# Redesigning a nanobody against a phage protein

The target was a phage protein from a bacterial source, or possibly one domain of it. The site had a helical face, running from isoleucine and histidine side chains to several acidic ones, and beside it a loop and the acidic C-terminal tail.

Target sequence: MNRRLLLYKKFIDGLIKYRESIEVKWVRSNRYPDTKENKKINILLNSLTYEQKEIIAEMLQKARIDGIHDTLAYMDEMSDLKSFTLSQYGKIYPMNIFESMHFDFICRYEGDSWPDE

Starting nanobody: QVQLVESGGGVVQAGGSLRLSCAASGSIASINMVAWYRQAPGNVRRLVAAIFNRSGRTNYEDSVRGRFTISRDNAENTVSLQMNSLKPEDTAIYYCNVKNTGLRLSEYWNSWGQGTQVTVSS

Here is the predicted structure of the unmutated complex.
């Protein structure tokens, strides 16, 4: 496997590890850290049913994925205009070898295998 | 979004061939990915074959590589799967799928057909 391609795949797959925020866990465990800023949140969480907290957790999860996707889409747009590249260890990512970073990320998030080279 | 209707499933002897077809209700020419998935009894639905629009590259599950061929016809808005050298383990419900996105994830959409049964008898 081409080292540039290996680095690109690891970059996208590395972002999968960031798909879930700590706030999803805090909502499900009924507790944000006990700080002044979180007092209203914790009061609200204590008043909610399990089902309601799961809905909020799903909304937070979607917002996290939206943020990652849209950031990659911005970078893809800049790359298409030839004003932007990504590199690691001096190796430029092969930006056009598959579909796009933002679409590749979604496919990997959904469990699809990497395309044939 | 487009609606998808599969056809071409059925019962076939091991070693035989089938061609699945998927008719889309609208244009697929600019859709990011067209694909076939399958779901065997007791298993999750998994990708079998895909065509990526931008590169034209394909993706095949290891167990079907060299035996199955995915194709698209943008003029007829169809996606096809030619399945050769069929084996009993290819028995599954086959689903046509298309995925598309834009610059915002809110523009992402994903359409599935109803599925068509393929049964390979020994």
């Amino acid at each position: 496997m081409n080292r540039r391609l290996l680095l690109y795949k690891k970059f996208i797959d590395g972002l999968i590890k960031y798909r879930e925020s700590i706030e999803v866990k805090w909502v499900r465990s009924n507790r944000y850290p006990d700080t002044k800023e979180n007092k209203k949140i914790n009061i609200l969480l204590n008043s909610l049913t399990y089902e309601q907290k799961e809905i909020i957790a799903e909304m937070l999860q979607k917002a996290r994925i939206d943020g990652i996707h849209d950031t990659l889409a911005y970078m893809d747009e800049m790359s298409d205009l030839k004003s932007f590249t990504l590199s690691q260890y001096g190796k430029i990512y092969p930006m056009n070898i598959f579909e796009s970073m933002h679409f590749d990320f979604i496919c990997r998030y959904e469990g699809d295998s990497w395309p044939d080279e | 979004q487009v609606q998808l209707v599969e056809s071409g499933g059925g019962v076939v002897q091991a070693g035989g061939s089938l061609r699945l077809s998927c008719a889309a209700s609208g244009s697929i020419a600019s859709i990011n990915m067209v694909a076939w998935y399958r779901q065997a009894p007791g298993n999750v639905r998994r990708l079998v074959a895909a065509i990526f629009n931008r590169s034209g590259r394909t993706n095949y599950e290891d167990s079907v590589r060299g035996r199955f061929t995915i194709s698209r016809d943008n003029a007829e808005n169809t996606v096809s799967l030619q399945m050769n050298s069929l084996k009993p383990e290819d028995t599954a419900i086959y689903y046509c799928n298309v995925k598309n996105t834009g610059l915002r994830l809110s523009e992402y959409w994903n359409s599935w057909g109803q599925g068509t049964q393929v049964t390979v008898s020994s």

All the structures and outcomes we will look at were computed, and none was measured in a laboratory. Numbering runs sequentially along each chain and follows no antibody scheme.

At the start, the nanobody's CDR2 lay along the target's Ile97 to Glu99 loop and its tail, while CDR3 covered the helices. Each variant was made from the best design so far, the template, and compared with it. Changes are always in the nanobody, and target residues are identified as such.

## Arg54Leu/Arg57Phe

Both arginines sat in CDR2. Arg54 formed a salt bridge with the target's Asp80 and lay against its Glu99, while Arg57 hydrogen-bonded to the target backbone at Ile97 and Glu117.

Predicted affinity fell sharply, and the starting design remained the template. No reliable binding geometry emerged. Neither replacement side chain can donate a hydrogen bond, which probably mattered on this acidic surface.

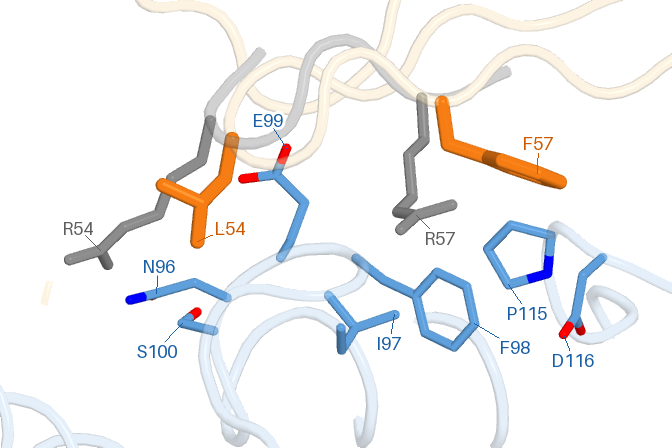
Arg54Leu/Arg57Phe near the target's Ile97 to Glu99, Pro115 and Asp116, with old side chains gray, new ones orange and target residues blue. Here and below, any dashes link polar atoms that lie close in one sampled model; the text goes by what most predictions agree on, which may be fewer bonds.

## Asn59Tyr/Leu103Phe

Asn59, in CDR2, hydrogen-bonded to the target's Ser113 and touched its Pro115. Leu103, in CDR3, rested on the target's Glu77.

This pair was predicted to strengthen binding and became the template. Tyr59 kept the bond to Ser113 and now lay against that residue, while the new phenylalanine covered the target's Ala73 as well as Glu77. The broader rings plausibly buried more surface, though we cannot divide the credit between them.

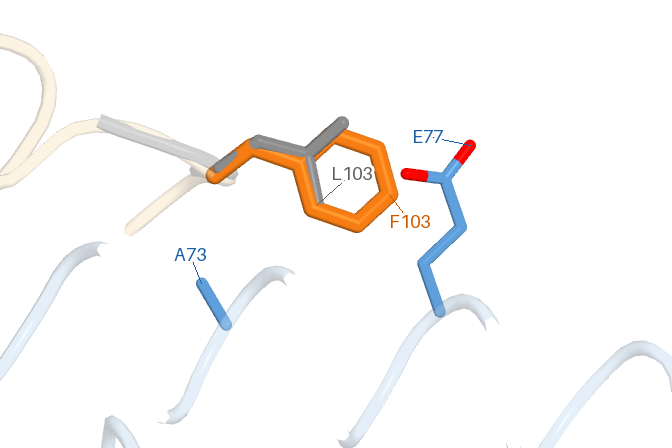
Leu103Phe beside the target's Ala73 and Glu77.

## Phe52Gly/Tyr59Trp

Phe52, in CDR2, lay against the target's Glu99 and Pro115, and Tyr59 held the target's Ser113.

The variant scored far below the template and was dropped. Its placement was uncertain. Glycine may have left a gap between the target's loop and tail, or tryptophan may have fitted poorly where tyrosine had been.

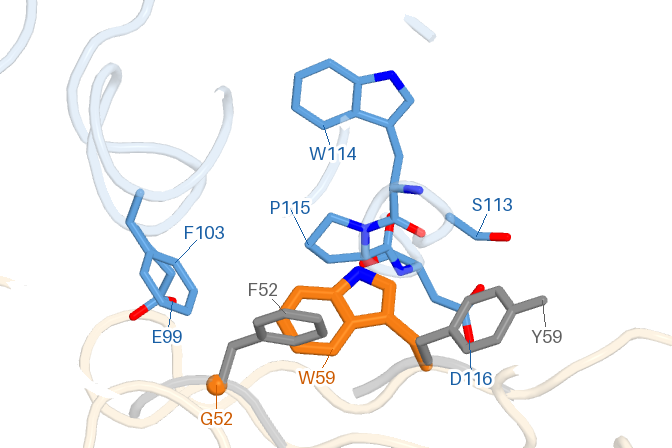
Phe52Gly/Tyr59Trp overlaid on the template's pose, near the target's Glu99, Ser113 and Pro115.

## Tyr108His

In CDR3, Tyr108 leaned on the target's Ile106 and hydrogen-bonded to its Glu110.

Predicted affinity was essentially unchanged, so the template kept tyrosine. Histidine still touched Ile106 but lost the bond to Glu110, suggesting that this bond contributed little.

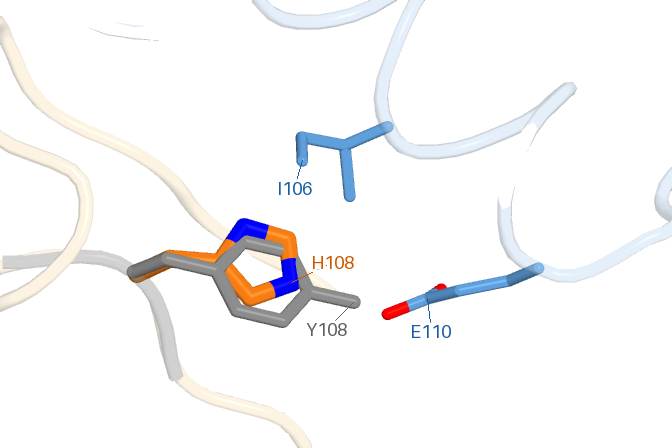
Tyr108His with the target's Ile106 and Glu110.

## Arg57Ile/Phe103Ile

Arg57 bonded to the target's Ile97 backbone and ran alongside its Phe98, Pro115 and Glu117. The nanobody's Phe103 covered Ala73 and Glu77 on the target helix.

Together, the isoleucines were predicted to destabilize the complex severely, and they were discarded. The model could not settle on a pose. Losing arginine's reach and hydrogen bonding was a likely cause, although the smaller side chain at 103 may have contributed.

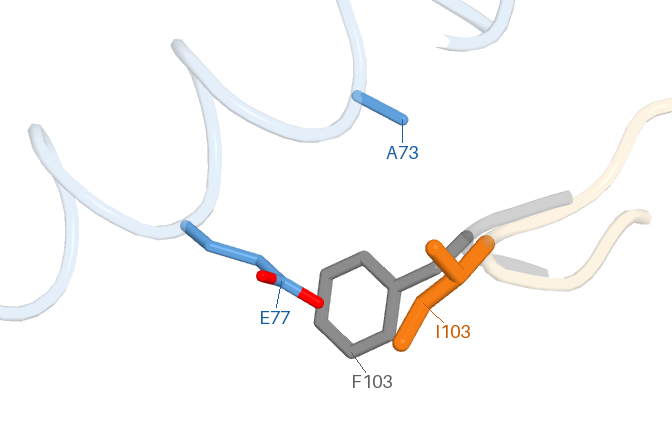
Phe103Ile beside the target's Ala73 and Glu77.

## Thr58Lys

Thr58, in CDR2, met the target's Asp116 through a hydrogen bond between their backbones.

The lysine variant was predicted to bind more weakly and was set aside. Despite the nearby acid, Lys58 found no lasting contact, and the backbone bond disappeared. Threonine probably helped position this stretch of main chain.

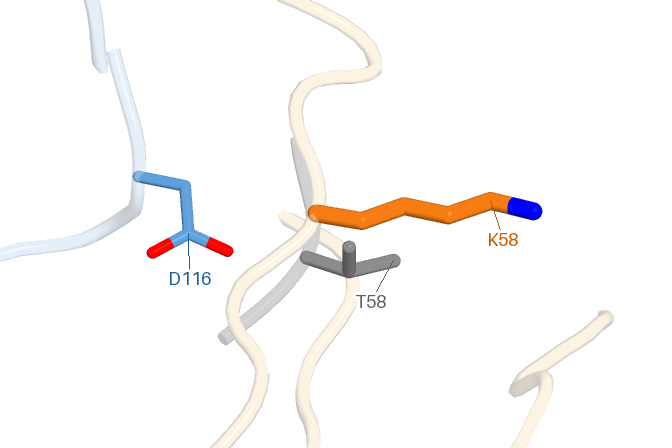
Thr58Lys next to the target's Asp116.

## Phe52Thr/Ser55Thr

Phe52 spanned the target's Glu99 and Pro115. Ser55, also in CDR2, touched the target's Phe98 and hydrogen-bonded to Glu99.

Here predicted affinity dropped steeply, leaving the template as it was. With no dependable structure we can only infer a cause, but this was another variant that replaced the ring at 52 with something small.

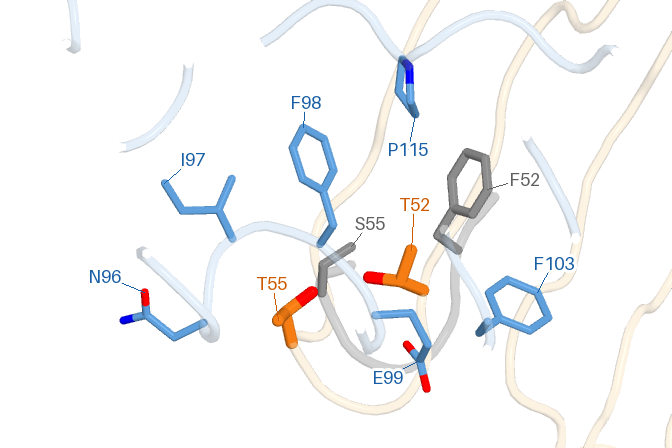
Phe52Thr/Ser55Thr near the target's Phe98, Glu99 and Pro115.

## Gly102Pro

The backbone of Gly102, in CDR3, hydrogen-bonded to the target's His102.

Proline was predicted to weaken binding and was not kept. It only grazed the target's His69 and His102, and the nanobody's Leu105 lost its backbone bond to His69. Proline restricts the main chain, so the loop may have needed glycine's freedom to settle against the helices.

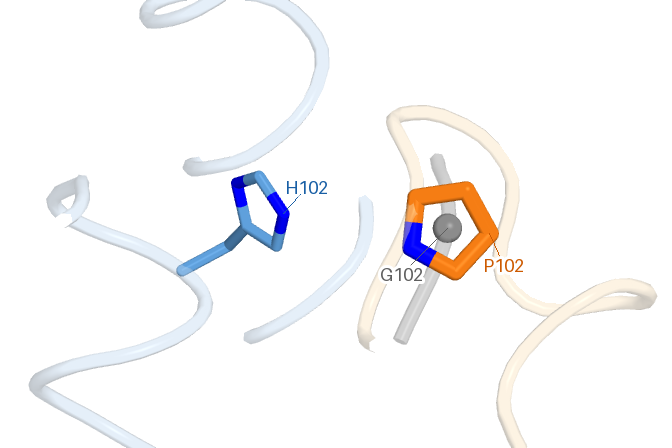
Gly102Pro beside the target's His102.

## Phe52Trp/Phe103Met

These changes replaced the ring lying on the target's Glu99 and Pro115, and the one lying on its Ala73 and Glu77.

The variant scored about level with the template, which stayed in place. Trp52 and Met103 each touched the same partners as before. Both sites apparently accepted another sizeable, mostly nonpolar side chain, though opposing effects could have cancelled.

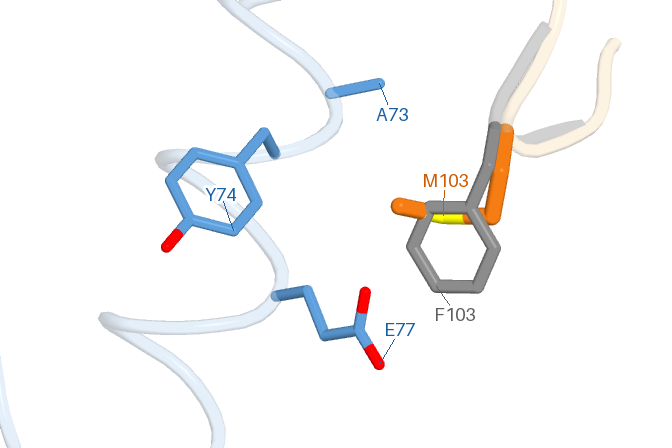
Phe103Met against the target's Ala73, Tyr74 and Glu77.

## Arg54His/Leu105Lys

In this template, Arg54 lay on the target's Asn96 and Glu99 and bonded to its backbone at Phe98 and Glu99. Leu105, in CDR3, nestled among the target's Ile65, Asp66, His69 and Ile106.

Predicted affinity fell, and neither change was retained. His54 stayed against the loop but lost arginine's bonds to the target backbone. Lys105 gave up Ile65 and brought its positive charge close to the target's Lys62. Either could have accounted for the loss.

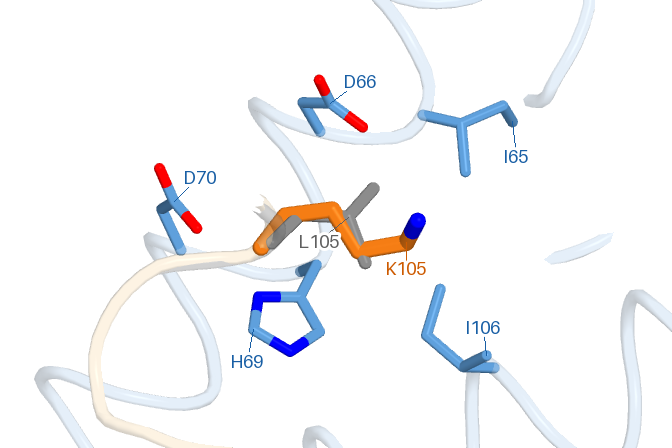
Leu105Lys among the target's Ile65, Asp66, His69, Asp70 and Ile106.

## Leu105Tyr

Besides filling that same patch, Leu105 made backbone hydrogen bonds to the target's His69 and Asp70.

With tyrosine, the nanobody was predicted to bind more tightly, and this became the template. Tyr105 preserved leucine's contacts and extended to the target's Lys62. A long, uncharged ring probably suited the spot because it could cover the isoleucines and reach the lysine without repelling it.

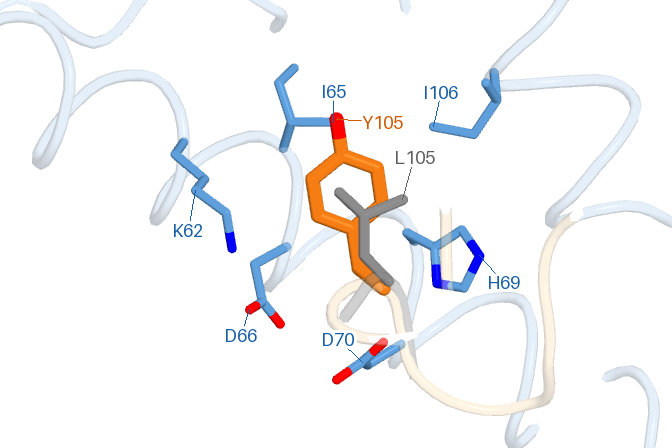
Leu105Tyr with the target's Lys62, Ile65, Asp66, His69, Asp70 and Ile106.

## Arg54Leu/Phe103Trp

Arg54 now bonded to the target backbone at Asn96, Phe98 and Glu99. The nanobody's Phe103 lay across the target's Ala73, Tyr74 and Glu77.

This combination scored far below the template and went no further. No convincing complex was found. Leucine could not have supplied arginine's side-chain bonds, and any separate effect of tryptophan remained hidden.

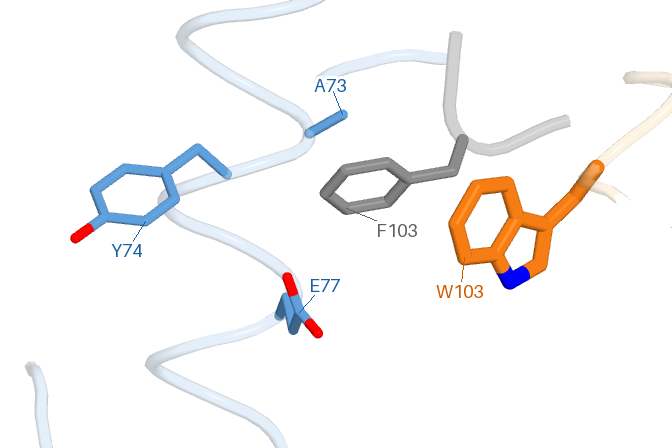
Phe103Trp overlaid on the template's pose, by the target's Ala73, Tyr74 and Glu77.

## Arg57Leu

Arg57 linked the target's loop and tail, bonding to the backbone of Ile97 and Glu117 while resting on Phe98 and Pro115.

This single change was predicted to weaken binding greatly, so arginine stayed. Leu57 merely brushed the target's Ile97 and Phe98. Even among nonpolar neighbors, the position seemed to need a long side chain with a hydrogen-bonding tip.

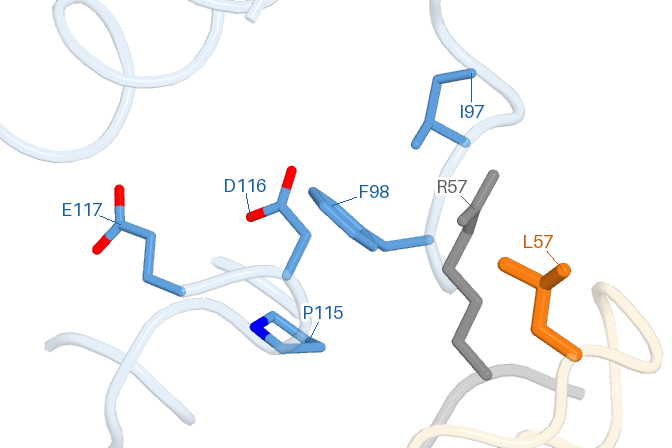
Arg57Leu between the target's Ile97 and Phe98 and its Pro115 to Glu117 tail.

## Arg54Asp/Tyr59Val

Arg54 gripped the backbone of the target's loop, and Tyr59 bonded to and covered the target's Ser113.

The complex was predicted to be much less stable, and the variant was rejected. Its geometry was unresolved. Aspartate would have put negative charge near the target's Glu99, while valine lacked tyrosine's reach and hydroxyl.

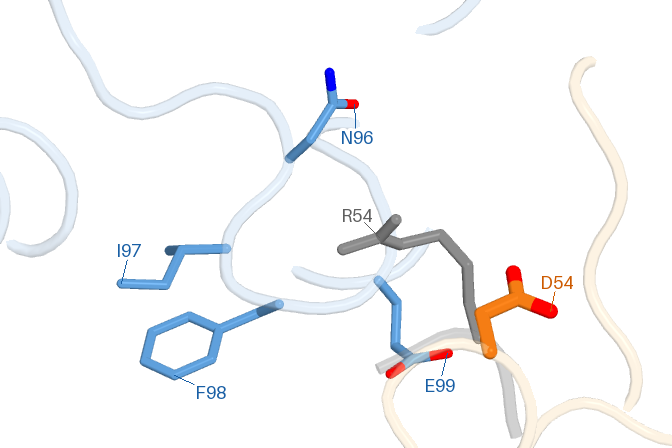
Arg54Asp overlaid on the template's pose, beside the target's Asn96 to Glu99.

## Arg54Ile

This time Arg54, with its bonds to the target's Asn96, Phe98 and Glu99, was changed alone.

Predicted affinity plunged, and the template stood. This one change was enough to leave the model without a credible pose. That supported the idea that arginine's guanidinium group, donating hydrogen bonds to backbone carbonyls, anchored CDR2.

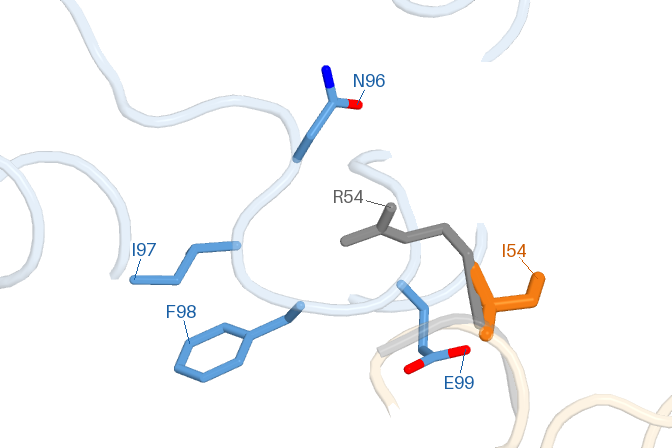
Arg54Ile overlaid on the template's pose, along the target's Asn96 to Glu99.

## Arg54Trp/Gly102Leu

Here the arginine on the target's Asn96 to Glu99 loop was changed along with the glycine whose backbone met the target's His102.

The pair was predicted to bind far more weakly and was abandoned. The nanobody could not be placed with confidence. Tryptophan's bulk was probably no substitute for arginine's charge and bonding, and leucine may have crowded CDR3.

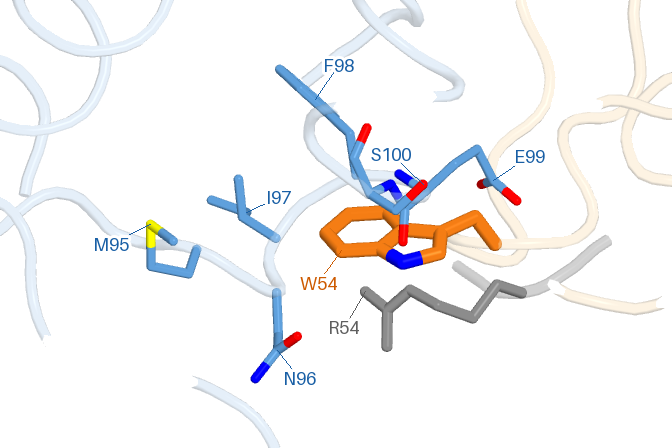
Arg54Trp overlaid on the template's pose, near the target's Met95 to Ser100.

## Arg57Phe/Tyr108Ile

Arg57 tied together the target's Ile97 and Glu117, while Tyr108 contacted its Ile106 and Glu110.

The result scored well below the template, a large loss, and was not carried forward. Again no pose was trustworthy. Given the effect of leucine alone at 57, losing that arginine could have sufficed, though Ile108 was never tested separately.

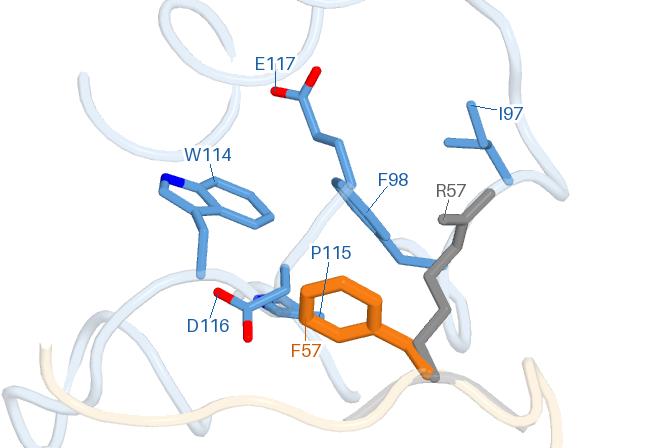
Arg57Phe overlaid on the template's pose, near the target's Ile97, Phe98 and Trp114 to Glu117.

## Thr58Ile/Phe103Tyr

Thr58 paired its backbone with the target's Asp116, and the nanobody's Phe103 rested on the target's Ala73, Tyr74 and Glu77.

These changes were predicted to destabilize the complex greatly, and both were dropped. Ile58, like lysine before it, lost the backbone bond. Tyr103 only skimmed the helix, perhaps because its hydroxyl was hard to accommodate. The framework's Tyr37 also lost its bond to the target's Asp112.

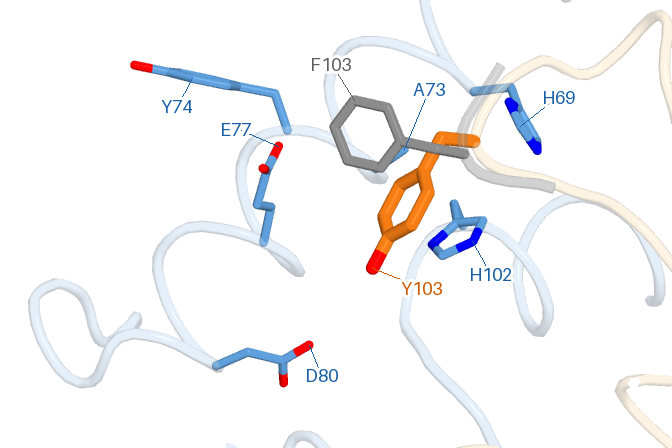
Phe103Tyr near the target's His69, Ala73, Tyr74 and Glu77.

## Ser55Lys/Thr101Gln

Ser55 touched the target's Phe98 and bonded to its Glu99. Thr101, in CDR3, bonded to the target's His69 and lay on the target's Phe103.

Predicted affinity rose, and the variant became the template. Gln101 stayed on the target's Phe103 and bonded to its Ser100 instead, while Lys55 made only glancing contact. The nanobody's Asn32 and Asn53 regained bonds to the target's Glu99, and Gly102 lost its backbone bond. Glutamine's reach or lysine's charge near an acidic surface may have helped, but the contacts did not clearly explain the gain.

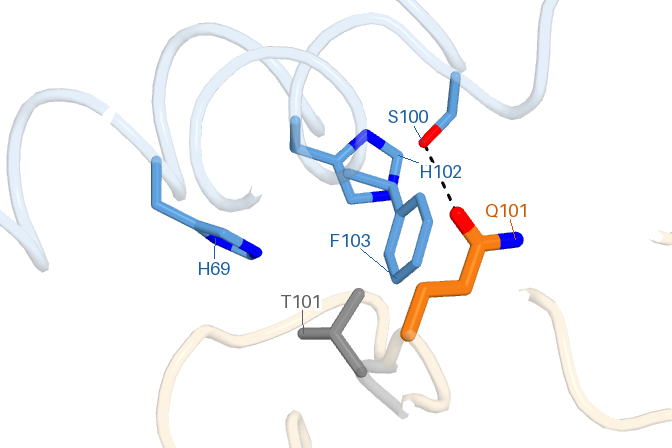
Thr101Gln with the target's His69, Ser100, His102 and Phe103.

## The resulting design

The best design carried Ser55Lys/Asn59Tyr/Thr101Gln/Leu103Phe/Leu105Tyr. It scored far above the starting nanobody, and its interface was predicted with confidence.

Final nanobody: QVQLVESGGGVVQAGGSLRLSCAASGSIASINMVAWYRQAPGNVRRLVAAIFNRKGRTYYEDSVRGRFTISRDNAENTVSLQMNSLKPEDTAIYYCNVKNQGFRYSEYWNSWGQGTQVTVSS

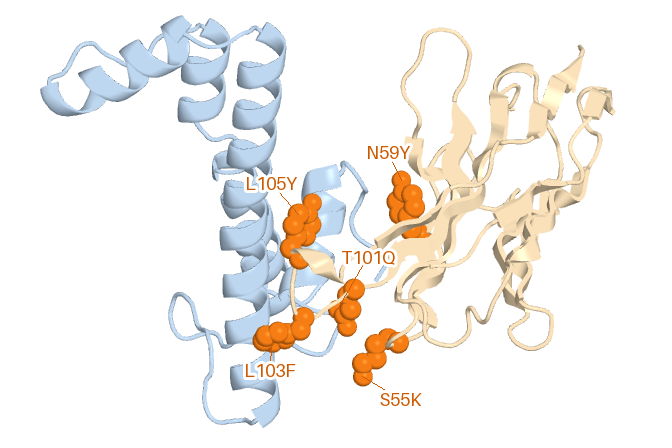
The whole final complex, with the target pale blue, the nanobody pale orange and the changed side chains as orange spheres.

## What this target wanted from a binder

Along the target's loop and tail, the predictions favored arginine at nanobody positions 54 and 57, where long, charged side chains could hydrogen-bond to exposed backbone. Every variant that replaced either scored lower. They also favored keeping Thr58, whose backbone paired with the target's Asp116, and a large ring at 52, with Tyr59 on the target's Ser113.

On the helices, the predictions favored broad, uncharged side chains. The clearest case was Tyr105, covering the target's Ile65 and Ile106 and reaching Lys62. Phenylalanine served at 103, with methionine apparently tolerated. Gln101 and Lys55 were favored as a pair, and position 108 accepted histidine as well as tyrosine. Around these, the nanobody's Arg65, Lys99 and Arg104 formed salt bridges with target acids, though they were never varied.

The things to avoid, by these predictions, were nonpolar replacements for the CDR2 arginines and proline at 102. Paired changes also cautioned against small residues at 52, negative charge at 54, and positive charge at 105 beside the target's Lys62.